Interviewer: A phenylalanine stands out at this site, on a helical stretch beside an aspartate and a run of strands. The target is a DUF3575 domain-containing protein from Flavicella, possibly just one domain of it: MKKTIALVLFALVFKMSSAQTNEIKVDVFDILALLALDVTFEHNLNTESSIGIAAMFNFASESSSFRYEQEFALTPYYRQTFFSKGNFDYFGEFFGCLNRGDIDPAKLEIGDSPTYTDFALGLSFGGKYVTANGFVADIHAGIGRNLFNTDYSASIVPRVGISVGKQF

The starting design is a 73-residue minibinder: SKQARQEKDYLKAKKKALKRLAKILKKLLEEDDGDGDGDDPDAEDIEPFLSIVEAQIKAAEEALEILEEEENG

Computed backbone of the complex, before any changes:
Amino acid sequence: MKKTIALVLFALVFKMSSAQTNEIKVDVFDILALLALDVTFEHNLNTESSIGIAAMFNFASESSSFRYEQEFALTPYYRQTFFSKGNFDYFGEFFGCLNRGDIDPAKLEIGDSPTYTDFALGLSFGGKYVTANGFVADIHAGIGRNLFNTDYSASIVPRVGISVGKQF
Amino acid sequence: SKQARQEKDYLKAKKKALKRLAKILKKLLEEDDGDGDGDDPDAEDIEPFLSIVEAQIKAAEEALEILEEEENG
Repeated sequence: MKKTIALVLFALVFKMSSAQTNEIKVDVFDILALLALDVTFEHNLNTESSIGIAAMFNFASESSSFRYEQEFALTPYYRQTFFSKGNFDYFGEFFGCLNRGDIDPAKLEIGDSPTYTDFALGLSFGGKYVTANGFVADIHAGIGRNLFNTDYSASIVPRVGISVGKQF
Repeated sequence: SKQARQEKDYLKAKKKALKRLAKILKKLLEEDDGDGDGDDPDAEDIEPFLSIVEAQIKAAEEALEILEEEENG
């Protein structure tokens, strides 16, 4: 009984993955090079447009030889596919990026928070390759501009990613 | 600023990864074009991917110029 129920649940999960209306992706560079978890969930609105949100969590220690200043970033986006060739879709993307990072200690005054929060708006472009069984390779590059706290943040935030994932 | 320099260094590392990927894709296209062997991914799948990788390398270079100006100014 329990094994039969588990097999049925497992099969339903695979069937849902074959629907290919949603996807989850992980940025391979950010994990390997920065010790940052950067995970994206994307929902297809139709065959040519989607919305998604990426969350980046920086786990690099303060003693690392390189620690990226952003501790956390949350990136909602909208994508529009404008051309397809074979299994490869070309897209444009409009994104926001809520980002939090460390303030340069030299700029802190008594009573100041040690971190900044800023919000960027930007554009990116990229490509997505999707296999028949729903595996995804996603590559994108773009640029955003922080709008509110650029005395403490970088005025420009690049959005460059190479991700792999699965549709379901 | 410190933040601009860190964004620049981050983007430099990503550009280097993109260049390595472009080299691999070009090699795959040369093998498909020269040998006619059908056991590798098709050129139809590789050419679009290489095209976007090359455009992204150029975009990364332009973004690096902006960050260098911010770091210095």

How do they meet?

Designer: The binder's first helix lies against that phenylalanine, the target's F29, while its second helix crosses the strands. Every structure and binding effect here is computed by prediction, and none is measured.

Interviewer: What does A13E/L67H do?

Designer: The pair is predicted to be deleterious. In helix 1, A13 rests against the target's F29, and in helix 2, L67 meets the target's I156. The variant has no reliable pose. Polar groups may suit these greasy spots poorly, but either mutation could be responsible.

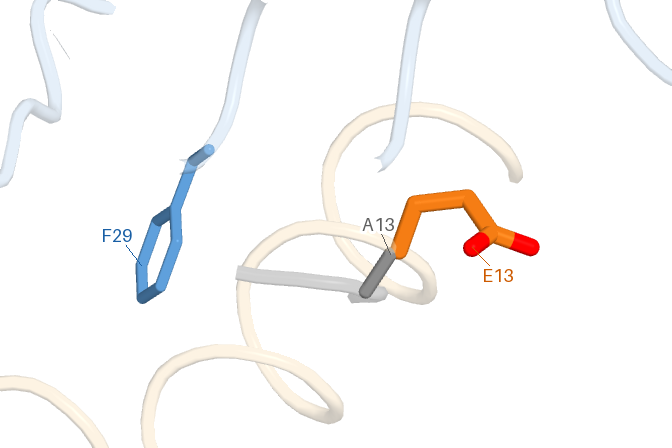
A13E beside the target's F29, with the old side chain gray, the new one orange and target residues blue. Here and below, any dashes link polar atoms that lie close in one sampled model; the text follows the consensus of the predictions, so the two can differ.

Interviewer: And E7V, in helix 1?

Designer: Predicted affinity falls. E7 hydrogen-bonds to the target's Y68 and Q70, and the model cannot place the variant with confidence. Valine cannot make those bonds, which probably outweighs any relief from removing a negative charge near the target's E69.

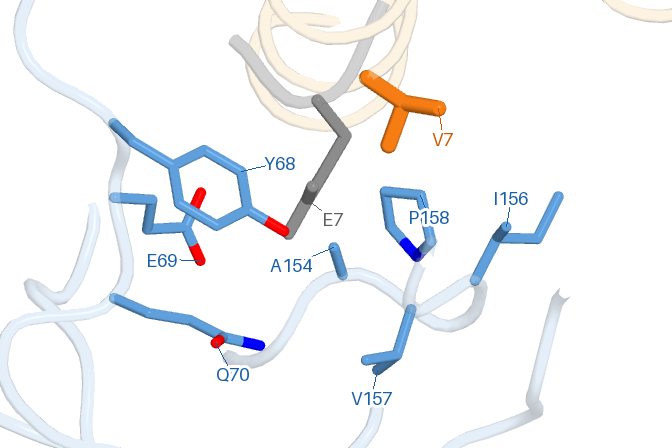
E7V with the target's Y68, E69, Q70 and P158.

Interviewer: What about P48D/Q56I, both in helix 2?

Designer: It outperforms the start in silico and becomes the current lead. D48 keeps proline's contacts with the target's F88 and Y90, hydrogen-bonds to Y90 and adds a salt bridge to K85. I56 gives up glutamine's hydrogen bonds to the target backbone but still lies against F125, I139, H140 and A141. Charge pairing and a better hydrophobic match are both plausible reasons, and they cannot be separated.

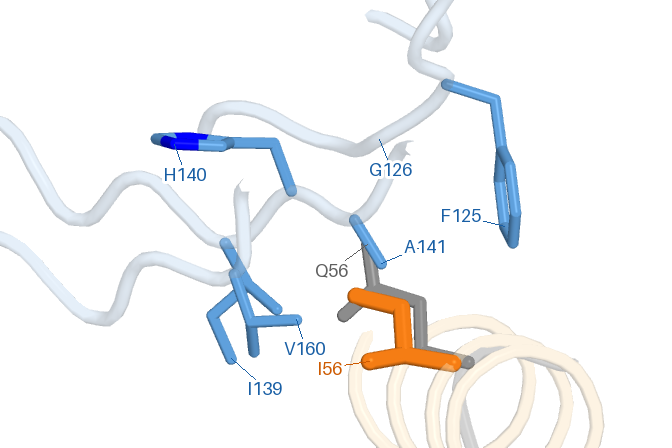
Q56I among the target's F125, I139, H140 and A141.

Interviewer: How does E70R fare?

Designer: The predicted effect is negative. Near the end of helix 2, E70 hydrogen-bonds to the side chain and backbone of the target's S155. No trustworthy pose emerges with arginine, which is longer, oppositely charged and probably unable to replace the carboxylate as an acceptor.

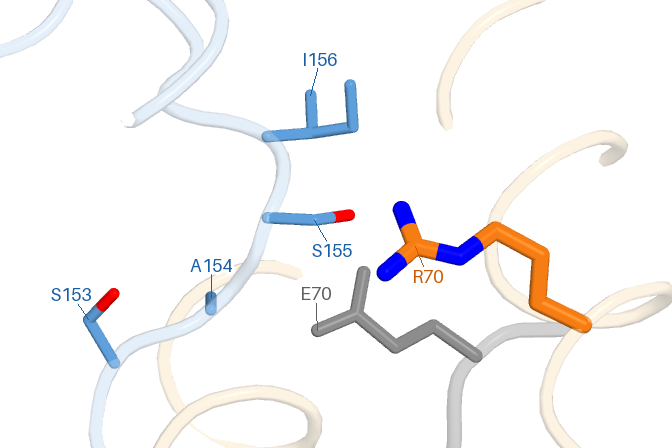
E70R near the target's S155, with the variant laid onto the earlier design's pose.

Interviewer: What happens with Q6K?

Designer: It is predicted to be beneficial and joins the current lead. In helix 1, Q6 touches the target's E69 and hydrogen-bonds to its backbone. Lysine keeps the contact without the bond. A positive charge beside that glutamate may help, although no salt bridge appears.

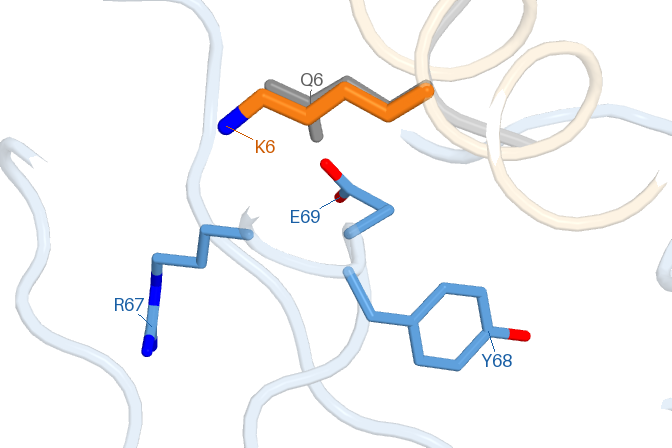
Q6K beside the target's R67, Y68 and E69.

Interviewer: And K2W, at the tip of helix 1?

Designer: It underperforms in silico. K2 only grazes the target's D104 and P105, whereas tryptophan spreads across E69 and D102 through P105. Meanwhile, the binder's Q3 loses contact with the target's E69 and S153. The bulky ring may disturb its neighbor and offer little to such an acidic patch.

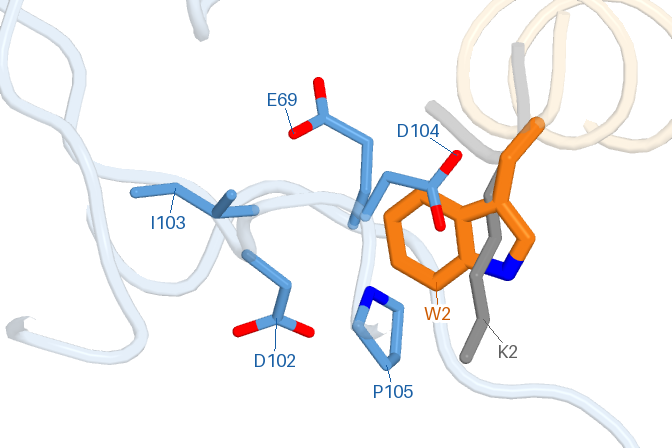
K2W with the target's E69 and D102 through P105.

Interviewer: What does E70N give?

Designer: Predicted affinity falls sharply, and the pose becomes uncertain. Asparagine can form hydrogen bonds, but it is shorter than glutamate and uncharged. Together with the arginine result, this suggests that bonding to the target's S155 depends on glutamate's reach, its charge or both.

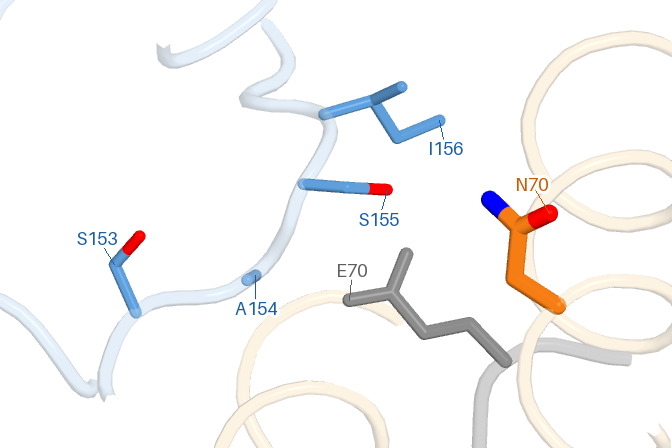
E70N near the target's S155, with the variant laid onto the earlier design's pose.

Interviewer: How about K14D?

Designer: It is predicted to be strongly deleterious. From helix 1, K14 forms salt bridges with the target's D27 and D30, hydrogen-bonds to the V160 backbone and lies along F29, V160 and I162. The variant yields no dependable pose. Aspartate probably repels the acids while being too short to cover the hydrophobic surface.

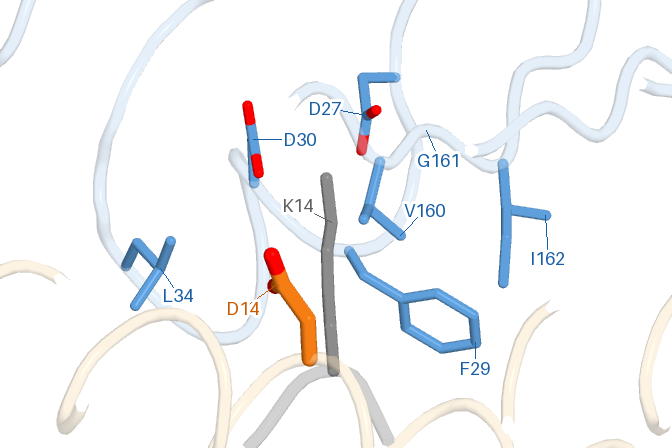
K14D with the target's D27, F29, D30, V160 and I162.

Interviewer: What comes of Q3N/I56V/L67F?

Designer: Predicted affinity rises substantially, and all three carry forward. N3 retains glutamine's hydrogen bond to the target's D102 backbone and adds one to the Y152 backbone. The smaller V56 trades contact with the target's F125 for G126, staying against I139, H140 and A141. Where L67 meets only the target's I156, F67 also reaches V157 and P158. Broader hydrophobic coverage and better backbone bonding could both contribute, but no mutation can take the credit alone.

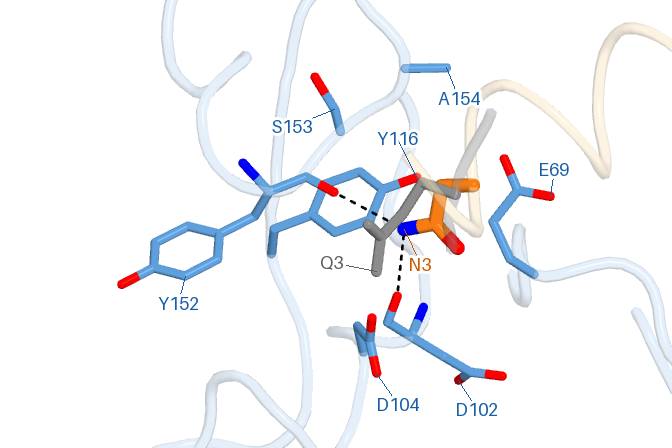
Q3N with the target's E69, D102, Y152, S153 and A154.

Interviewer: And A63Q, in helix 2?

Designer: The predicted effect is strongly negative. A63 just brushes the target's I143, and with glutamine the model finds no convincing pose. A light contact need not mean spare room: a small residue may let the helix sit close to the strand.

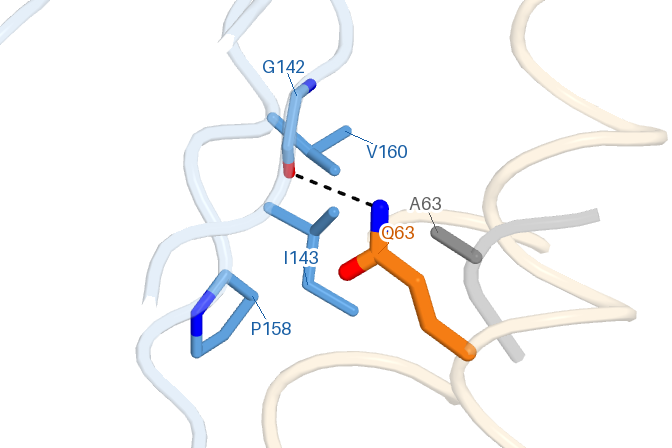
A63Q near the target's G142 and I143.

Interviewer: What about L11I?

Designer: It underperforms by a wide margin in silico. L11, in helix 1, nestles against the target's P158 and V160, and the variant cannot be positioned reliably. Isoleucine is similarly hydrophobic but branches nearer the backbone, so shape or its weaker helix preference may be the cause.

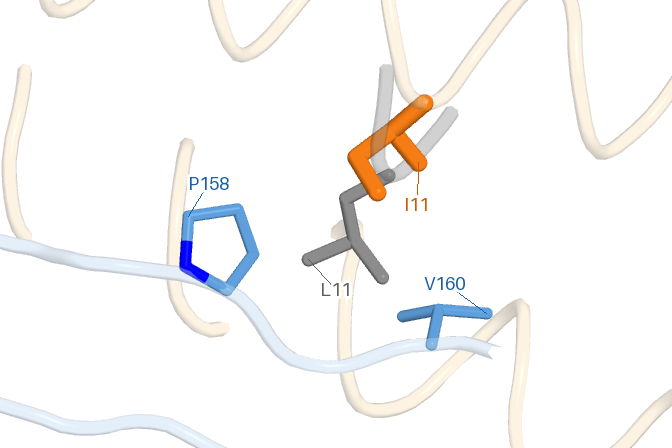
L11I against the target's P158 and V160.

Interviewer: What does E7V/A17G/A63Q do?

Designer: Predicted affinity drops steeply. V7 still touches the target's Y68 and P158 but loses the hydrogen bonds to Y68 and Q70. G17 keeps only a faint version of alanine's contact with the target's F29, and the binder's Y10 loses F29 and D30. Q63 does hydrogen-bond to the target's G142 backbone and lean on I143, so glutamine can be accommodated in this pose. Still, E7V and A63Q are each unfavorable alone in the predictions, which leaves glycine's share unclear.

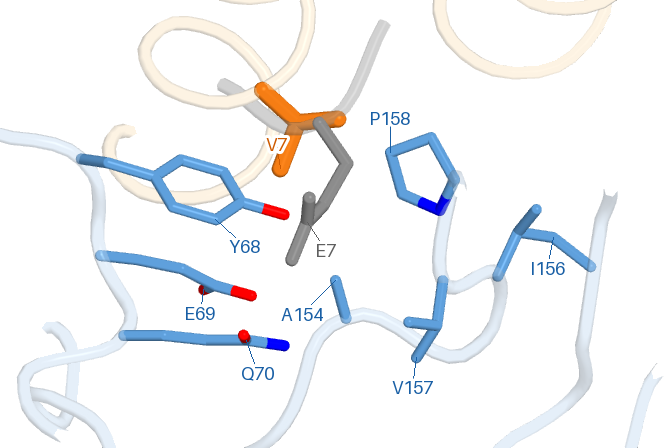
E7V with the target's Y68, E69, Q70, A154, V157 and P158.

Interviewer: How does A4L fare?

Designer: The predicted effect is positive, making this the current lead. Early in helix 1, alanine hardly reaches the target's A154, while leucine settles against both A154 and I156. The binder's F67 also gains the target's I143, though the binder's Y10 and A13 ease away from F29. Leucine probably extends the hydrophobic cluster around the target's I156.

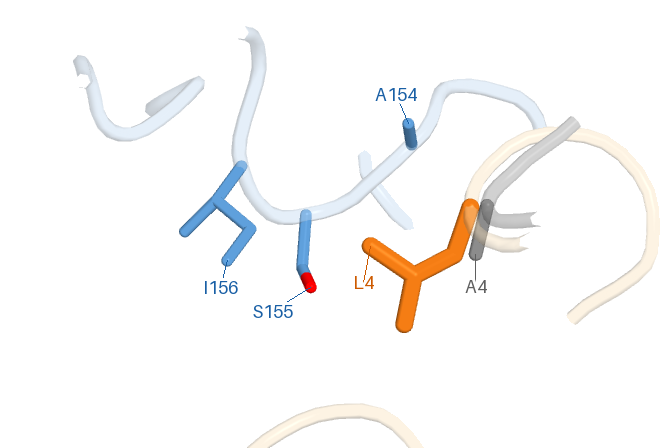
A4L beside the target's A154, S155 and I156.

Interviewer: And K14F?

Designer: It is predicted to be neutral, so the current lead keeps lysine. Phenylalanine loses the salt bridges to the target's D27 and D30 and the hydrogen bond to V160, but covers F29, V160, G161 and I162. Hydrophobic contact may make up for the lost charge pairing. The binder's S1 also gains backbone hydrogen bonds as N3 loses contacts, so the trade may not be purely local.

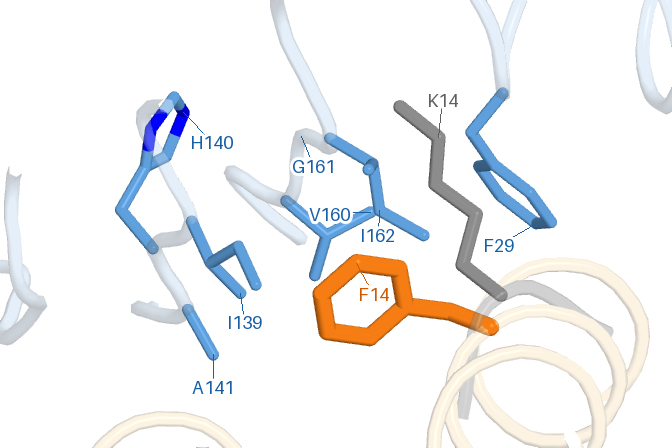
K14F with the target's F29, V160, G161 and I162.

Interviewer: What happens with L11V/K14L/I66S?

Designer: The combination is predicted to be highly deleterious, with no credible pose. It shortens the side chain facing the target's P158 and V160, removes the charge facing D27 and D30, and puts a small polar group where I66 meets the target's I143. Valine branches early, as isoleucine does, which makes L11V a suspect, but the blame cannot be assigned.

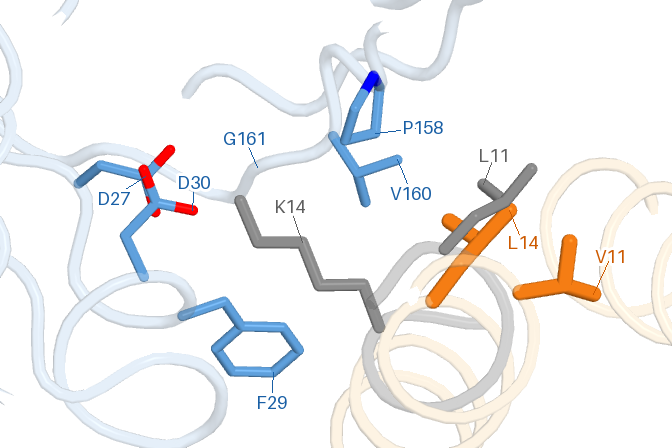
K14L and L11V with the target's D27, F29, D30, P158 and V160.

Interviewer: How about K2W/A13M/V56I?

Designer: It underperforms the current lead in silico. W2 again spreads over the target's E69 and D102 through P105, and M13 reaches F29, L34 and F66 where alanine only skims F29. The pose shifts, however, and I56 keeps just the target's F125 and A141, losing G126, I139 and H140. The binder's E7 and Y10 lose their hydrogen bonds to the target's Q70 and D30. The added bulk may unseat the binder, though no single mutation is isolated here.

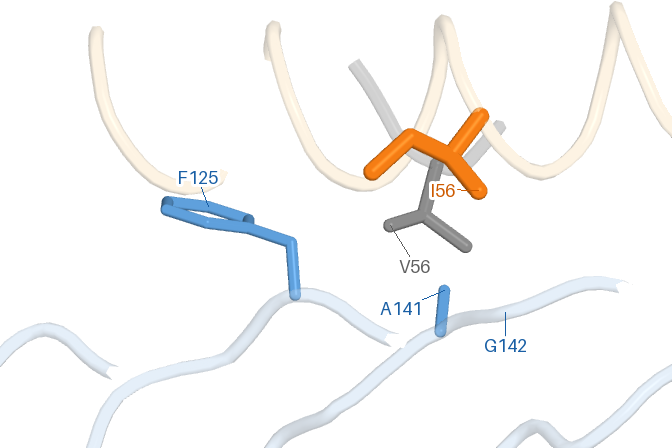
V56I with the target's F125, A141 and G142, with the old binder laid onto the new pose.

Interviewer: Which design comes out best overall?

Designer: The one carrying Q3N/A4L/Q6K/P48D/Q56V/L67F, which far outperforms the start in silico and has a confidently predicted interface. Its sequence is: SKNLRKEKDYLKAKKKALKRLAKILKKLLEEDDGDGDGDDPDAEDIEDFLSIVEAVIKAAEEALEIFEEEENG

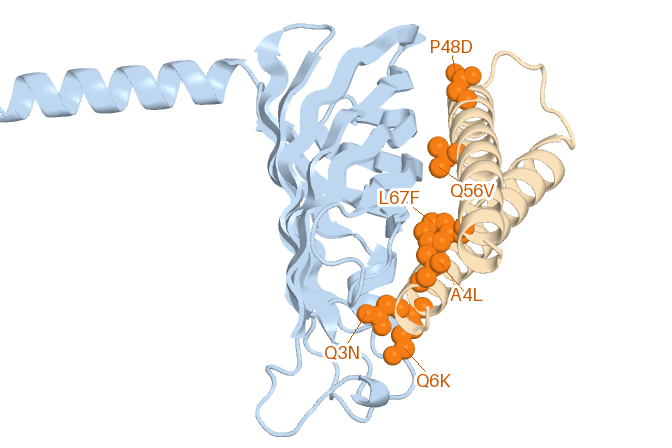
The whole final complex, with the target pale blue, the binder pale orange and side chains that differ from the start as orange spheres.

Interviewer: So what does this target want from a binder?

Designer: The predictions favor well-fitted hydrophobic side chains along the strands. These include leucine at 4 against the target's A154 and I156, and leucine at 11 against P158 and V160. In the best design, the binder's V56 covers the target's I139 and A141, and its F67 spans I143 and I156 through P158, though both arrive in a combination. The binder's L18, F49 and I52 add contacts that go untested.

Around that core, the predictions favor glutamate at 7 for the target's Y68 and Q70, and glutamate at 70 for S155 and, in the final model, a salt bridge to R145. Lysine at 6 suits the target's E69, while position 14 takes lysine or phenylalanine about equally well. With less certainty, asparagine at 3 suits the target's backbone at D102 and Y152, and aspartate at 48 suits its K85.

They disfavor aspartate at 14, isoleucine at 11, tryptophan at 2, glutamine in place of the small alanine at 63, and the replacements tried for either glutamate.